Side-chain chemistry at a nanobody interface with a bacterial oxidoreductase

This site on a bacterial NADPH-dependent oxidoreductase mixes greasy and charged surfaces. Leucines and isoleucines from a strand and its flanking helices lie among glutamates, lysines and an arginine, so a binder has to cover hydrocarbon without stranding charges away from water. The binder here was a nanobody, numbered sequentially along its chain, as was the target. All structures and outcomes were computed, and none was confirmed by experiment.

Target sequence: MTSSKLKIGVIYGSAREGRFGDVIGAWLLSRLEEHPDVTIEIIDPREMDTSVRHKSDTPSAIKLREVLGRSDGFIVLVPEYNRSYPAALKAALDLAYGEWQAKAVAFVSYGGVSGGLRAVEHLRQVFAELHTVSIRDGVSFPNAWQYREENGQFNPPAEAETALALMLDKLFWWTQALKAARAAQPYDKAA

Starting nanobody: EVQLVESGGGLVQPGGSLRLSCAASGFTIDRFEMSWVRQAPGKGLEWIGRITLDDDTNYNPSLKSLVTISRDNSKNTLYLQMNSLRAEDTATYYCARGRFTNAFGPPDNLGLLAYWGQGTTVTVSS

Backbone model:
Amino acid sequence: MTSSKLKIGVIYGSAREGRFGDVIGAWLLSRLEEHPDVTIEIIDPREMDTSVRHKSDTPSAIKLREVLGRSDGFIVLVPEYNRSYPAALKAALDLAYGEWQAKAVAFVSYGGVSGGLRAVEHLRQVFAELHTVSIRDGVSFPNAWQYREENGQFNPPAEAETALALMLDKLFWWTQALKAARAAQPYDKAA
Amino acid sequence: EVQLVESGGGLVQPGGSLRLSCAASGFTIDRFEMSWVRQAPGKGLEWIGRITLDDDTNYNPSLKSLVTISRDNSKNTLYLQMNSLRAEDTATYYCARGRFTNAFGPPDNLGLLAYWGQGTTVTVSS
Repeated sequence: MTSSKLKIGVIYGSAREGRFGDVIGAWLLSRLEEHPDVTIEIIDPREMDTSVRHKSDTPSAIKLREVLGRSDGFIVLVPEYNRSYPAALKAALDLAYGEWQAKAVAFVSYGGVSGGLRAVEHLRQVFAELHTVSIRDGVSFPNAWQYREENGQFNPPAEAETALALMLDKLFWWTQALKAARAAQPYDKAA
Repeated sequence: EVQLVESGGGLVQPGGSLRLSCAASGFTIDRFEMSWVRQAPGKGLEWIGRITLDDDTNYNPSLKSLVTISRDNSKNTLYLQMNSLRAEDTATYYCARGRFTNAFGPPDNLGLLAYWGQGTTVTVSS
């Protein structure tokens, strides 16, 4: 097997203990494993020492920029908190700049009746500032608790599996295209 | 078809040294965090250490002075160097890999390790 073509960072939005994102995340990661030409790196704010003081020289911040820098594209798995995204996610997003540029991001969201889509729309504005292309296709889970089985497994409807397959197809297309563009002409020199 | 094959085990005298190898196939070793774990006879699994994609290493504090993890990406092979071996180091030694890279997660969480080799046995005996 040749070297991996794409590295995808999977970013968790919630740092809360007992977060439902772990349930959905296990499902998402199992589907990503079906793509042998893609390498997945988990980026989990729960495991980071991030502070409201926005200290960019901590070991966590330095490691985060290394991981983001080697990522070709991103998936953000995010709940809706108070009509927006969790603070822990924003704290992590704010620790890097160049590492986001000219890369694609897709969203898997969850929440109540909105399915987390309001958090997603707020994040599109944040990623636009970071020079990141948020793609059109995504997956949302309104009332996601309804798909959790008693054994703890996440069993979503066929429509969500179809949406995920489409999202990944488009994300990999964008990610490959932008990776090639950055290799041909570094983004910071286009200005 | 991820496969991990350990080798280099055997009988060694107390105070001796041994280098174990783990040949990987079905993936390139530089794209994953790799771990060494051991199991003494009749005991549970004991985490030895981990090497990251950036060649950072984390070791079980009780073993830190005795072991070194390295890899050779050109040979797709992980190594465990053990020094000053004692009778209590008698165990089956496994290399292992998670399903995904998680650079921020705790390095000693064995529940995240999904692919294991068959193990190689080290016996430290006079």

Each variant was made from the template, meaning the best design up to that point.

Changing F to L at position 100, in CDR3, was predicted to be far worse than the template. The phenylalanine had rested against the target's L29, E33 and I40, between a helix and the strand, and with leucine the nanobody could not be placed reliably. Hydrophobicity alone was apparently insufficient without the ring's size and flat face.

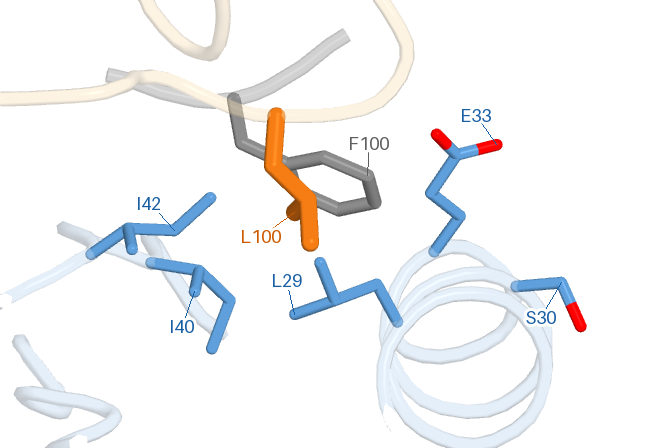
F to L at position 100, with the old side chain gray, the new one orange and target residues including L29, E33 and I40 blue. Throughout, dashed lines are the polar contacts of just the one model drawn; the text counts only contacts that most of the models share.

With F to N at position 104, also in CDR3, predicted recognition of the target was much poorer. The ring had lain among the target's I43, M48, L64 and V67 and against E47 and K63. No dependable complex emerged with asparagine, which is probably too small and polar for this largely greasy patch.

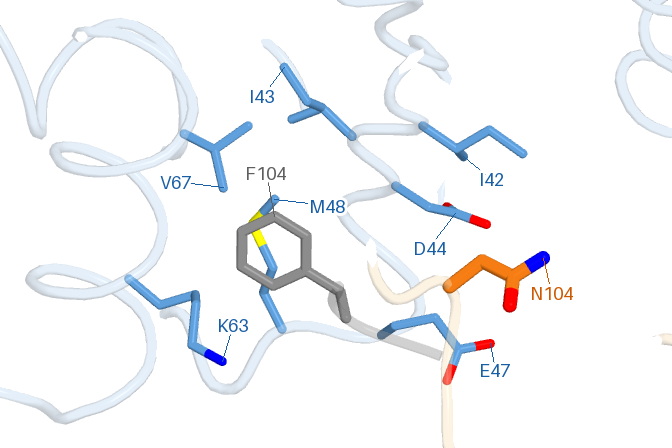
F to N at position 104, near target I43, E47, M48 and V67.

The modelled interaction lost much of its strength with F to K at position 104, and the binding geometry became uncertain. Lysine offers a long hydrocarbon stem and might have paired with the target's E47, but it would also bring a positive charge close to K63 and the nonpolar residues the ring had covered.

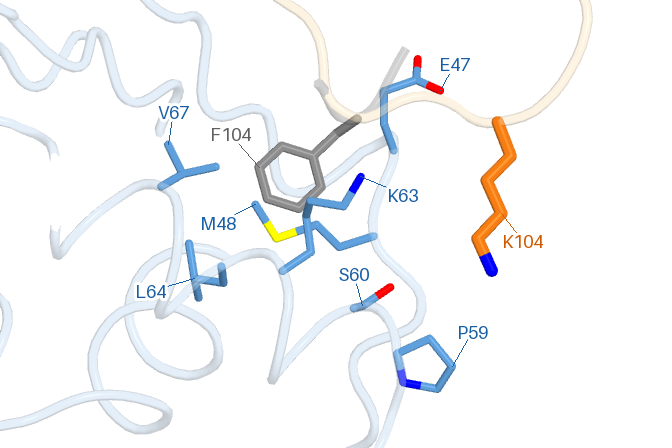
F to K at position 104, near target E47, M48, K63 and L64.

F to H at position 104 was computed to be far worse than the template, with no convincing placement. Histidine keeps a flat ring but is smaller and more polar, which suggests that the patch around the target's I43 and V67 needed more than planarity.

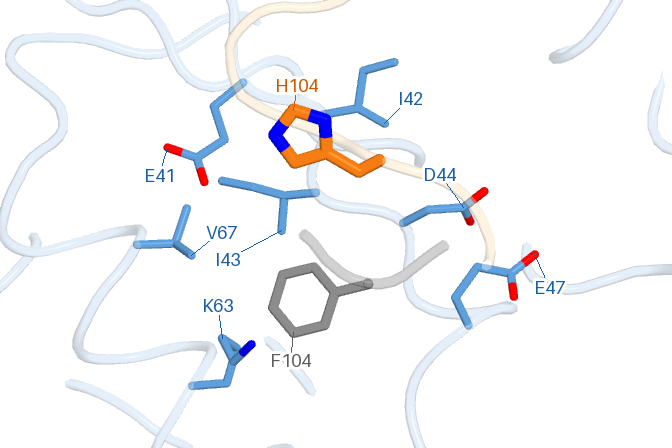
F to H at position 104, near target I43, E47, K63 and V67.

In the variant with F to W at position 100, predicted recognition was poorer. The loss was milder than with leucine, although this complex was also too uncertain to read contacts from. An aromatic face may partly suit the target's L29 and I40, with the indole too bulky to fit as phenylalanine had.

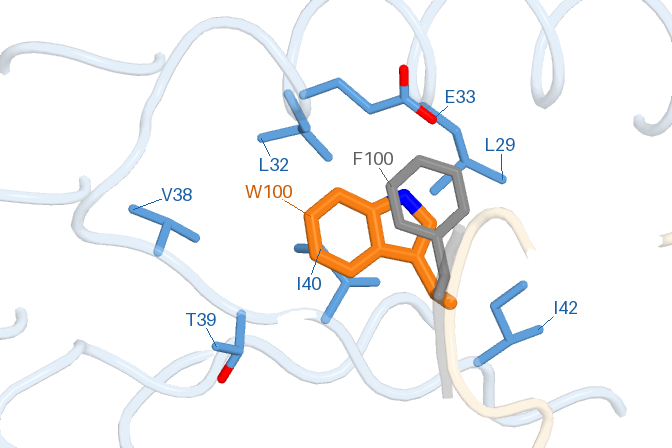
F to W at position 100, near target L29, L32, E33 and I40.

Changing N to G at position 102, in CDR3, greatly weakened the predicted interaction. The asparagine had leaned on the target's I42, and the glycine variant found no settled position. Removing the side chain could both forfeit that contact and loosen the loop between the binder's F100 and F104.

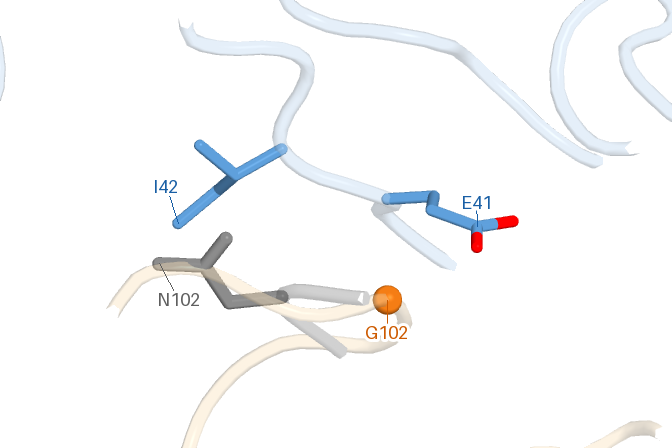
N to G at position 102, near target E41 and I42.

A variant combining D to L at position 56 in CDR2, R to N at position 99 in CDR3 and F to N at position 100 was predicted to be far worse. It removed the charges that had paired with the target's K63 and E33, along with the ring against L29 and I40, and gave no trustworthy complex. The damage could not be assigned to any single change.

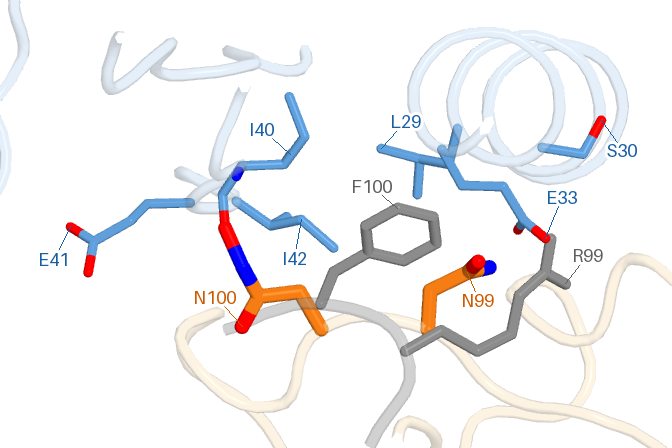
F to N at position 100 and R to N at position 99, near target L29, E33 and I40.

With D to E at position 56, predicted recognition was better, and this variant became the template. Both acids formed a salt bridge with the target's K63, but glutamate's extra reach may have let the nanobody settle more comfortably. In CDR1, D30 gained a salt bridge to the target's K5, and R31 gained hydrogen bonds to the target backbone at E33 and H35. The binder's D54 escaped an unfavorable approach to the target's E66, while its T101 lost contact with the target's E41.

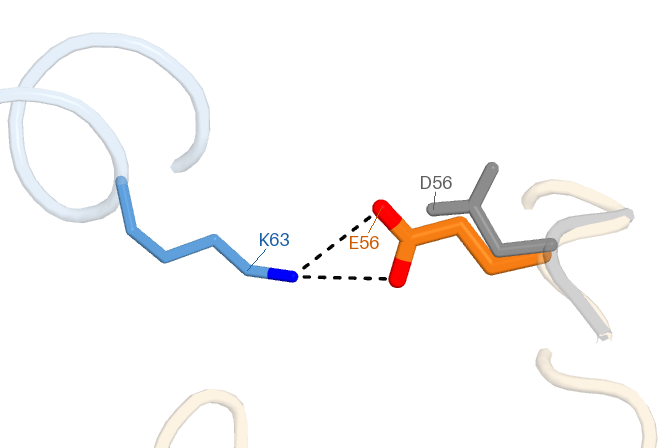
D to E at position 56, beside target K63.

The modelled interaction kept about the template's strength with G to A at position 105, in CDR3. Glycine had only grazed the target's E47, and alanine packed against it, but the binder's A103 lost contact with the target's V67. The two effects may have cancelled, and the change was not kept.

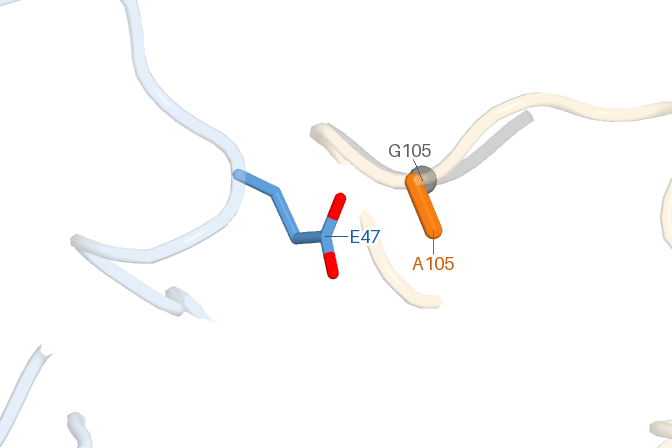
G to A at position 105, beside target E47.

F to M at position 104 was computed to be far worse than the template. The ring had been touching the target's I43, E47, M48, S60, K63 and L64, whereas methionine yielded no reliable arrangement. Since this flexible hydrophobe failed as the polar replacements had, the patch seemed to require a broad, rigid, nonpolar side chain.

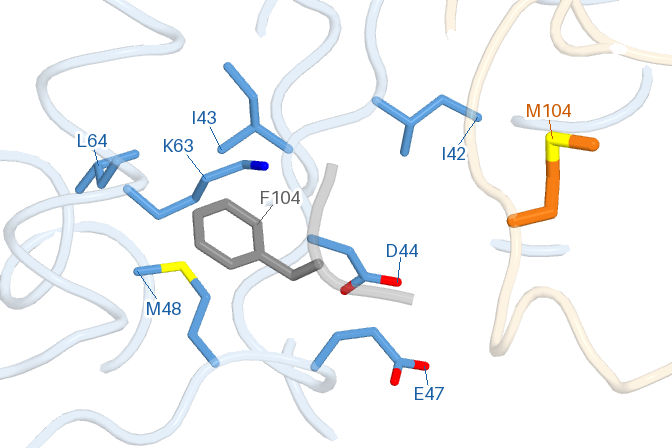
F to M at position 104, near target I43, M48, K63 and L64.

In the variant with P to G at position 106, in CDR3, predicted recognition was intact. Proline had just brushed the target's E47, and glycine made no lasting contact, while the binder's R99 and T101 picked up packing with the target's L29 and E41, respectively. Proline's rigidity appeared dispensable, but with no clear gain the template stayed unchanged.

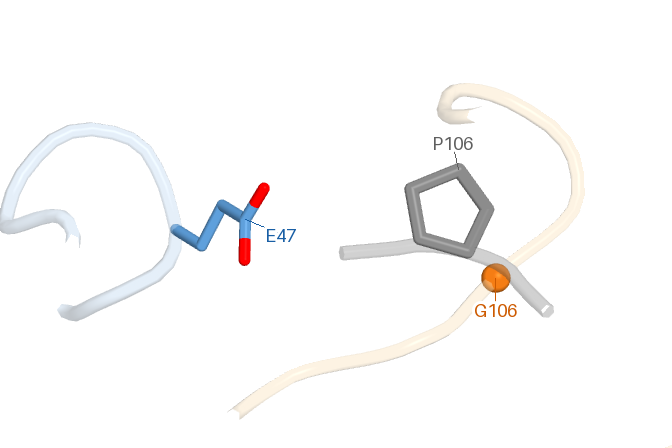
P to G at position 106, near target E47.

Changing F to R at position 32, in CDR1, cost the predicted interaction much of its strength. The phenylalanine had lain against the target's E33. Arginine might seem a natural partner for that acid, yet no credible complex formed. The binder's R97 already paired with it, so another positive charge may have crowded the spot, or the ring may have been supporting the binder's own loops.

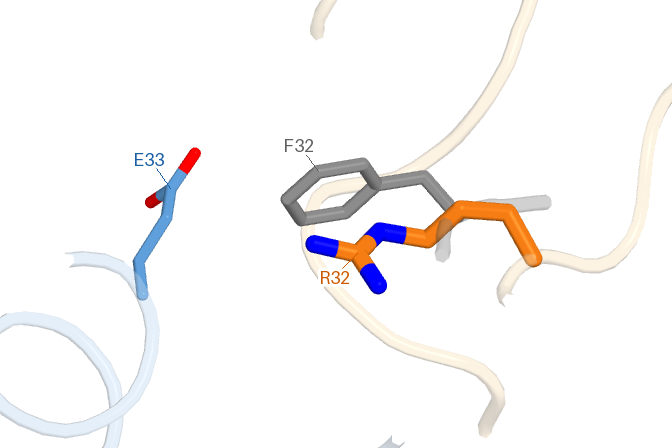
F to R at position 32, beside target E33.

Together, R to S at position 97, F to Y at position 100 and F to Y at position 104, all in CDR3, were predicted to be far worse and left the docking unresolved. Serine could not keep arginine's salt bridge to the target's E33, and each tyrosine added a hydroxyl to a ring that had sat in mostly nonpolar surroundings. Any of these could have contributed.

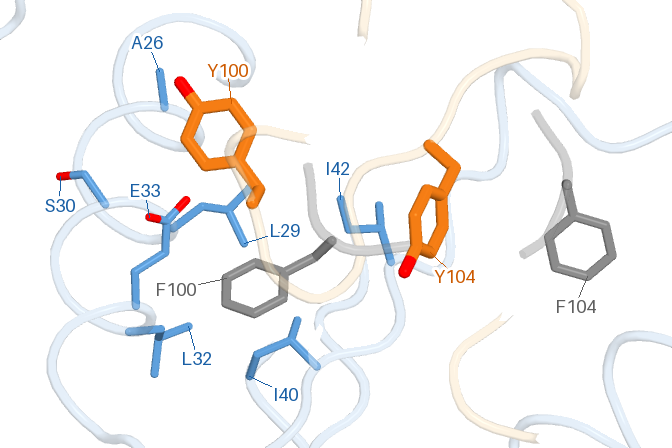
F to Y at positions 100 and 104, with target residues including L29, L32, E33 and I40.

With A to V at position 103, in CDR3, predicted recognition was better, and the change entered the template. Valine preserved the backbone hydrogen bond to the target's I42 and the contact with V67, and it reached E41 and K63 as well. The binder's L53 also came to rest on the target's E41. The branched side chain plausibly filled spare room between strand and helix.

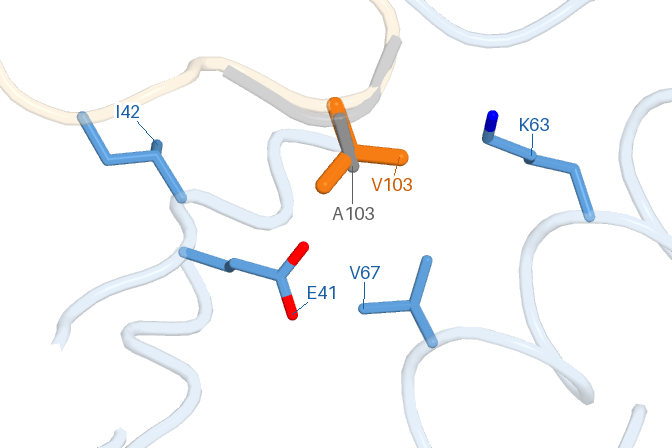
A to V at position 103, near target E41, I42, K63 and V67.

On this template, G to A at position 105 left the computed strength about the same. Alanine again turned a glancing contact with the target's E47 into packing, this time with no loss elsewhere. That contact therefore seemed to be worth little, and glycine stayed.

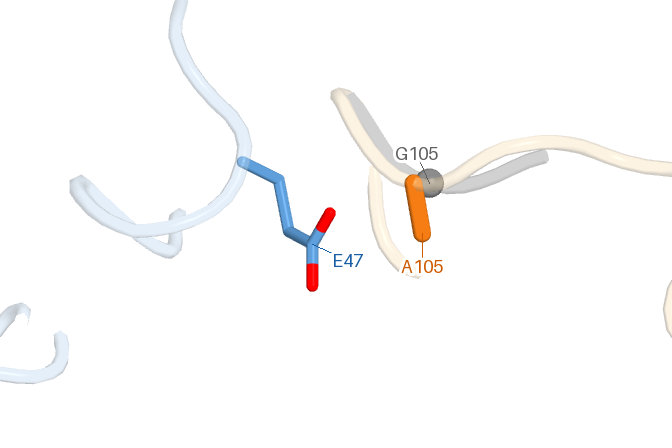
G to A at position 105, with target E47.

A variant with T to S at position 28 in CDR1, T to I at position 52 in CDR2 and V to A at position 103 was predicted to be better and became the template. The altered residues' own contacts did not explain this. Position 28 still only skimmed the target's K5, position 52 still had no steady partner, and alanine merely brushed the residues valine had engaged. Elsewhere, the target's R70 exchanged its salt bridge with the binder's D54 for one with E56. The binder's L53 and T101 gained packing on the target's K7 and E41, respectively, and its F104 left the target's S60. A small overall reseating may have helped, but no single change could take the credit.

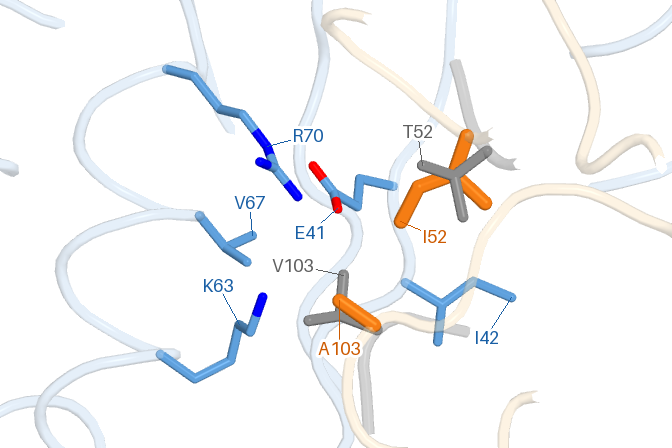
V to A at position 103 and T to I at position 52, with target E41, I42, K63, V67 and R70.

That variant was the best overall, predicted to be far better than the start, with an interface modelled at moderate confidence. It carried S28, I52 and E56, position 103 having returned to alanine.

Final nanobody: EVQLVESGGGLVQPGGSLRLSCAASGFSIDRFEMSWVRQAPGKGLEWIGRIILDDETNYNPSLKSLVTISRDNSKNTLYLQMNSLRAEDTATYYCARGRFTNAFGPPDNLGLLAYWGQGTTVTVSS

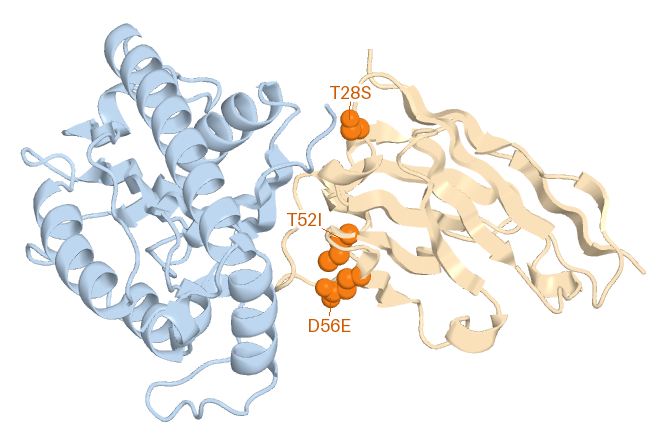
The whole final complex, with the target pale blue, the binder pale orange and side chains that differ from the start as orange spheres.

The predictions favor a binder whose CDR3 lays F100 against the target's L29, L32 and I40 and sets F104 into the patch formed by I43, M48, L64 and V67. Between those rings, they favor a backbone hydrogen bond from the binder's T101 to the target's I42, and asparagine over glycine at position 102. Around this core they favor complementary charges: glutamate at position 56 for the target's K63 and R70, D30 and D54 for the target's K5 and K7, and R97 for the target's E33. Binder position 103 can hold alanine or valine depending on its surroundings, and the small changes tried at 105 and 106 matter little. The things to avoid are polar, charged or aliphatic replacements for F104, leucine or tryptophan in place of F100, and arginine in place of F32.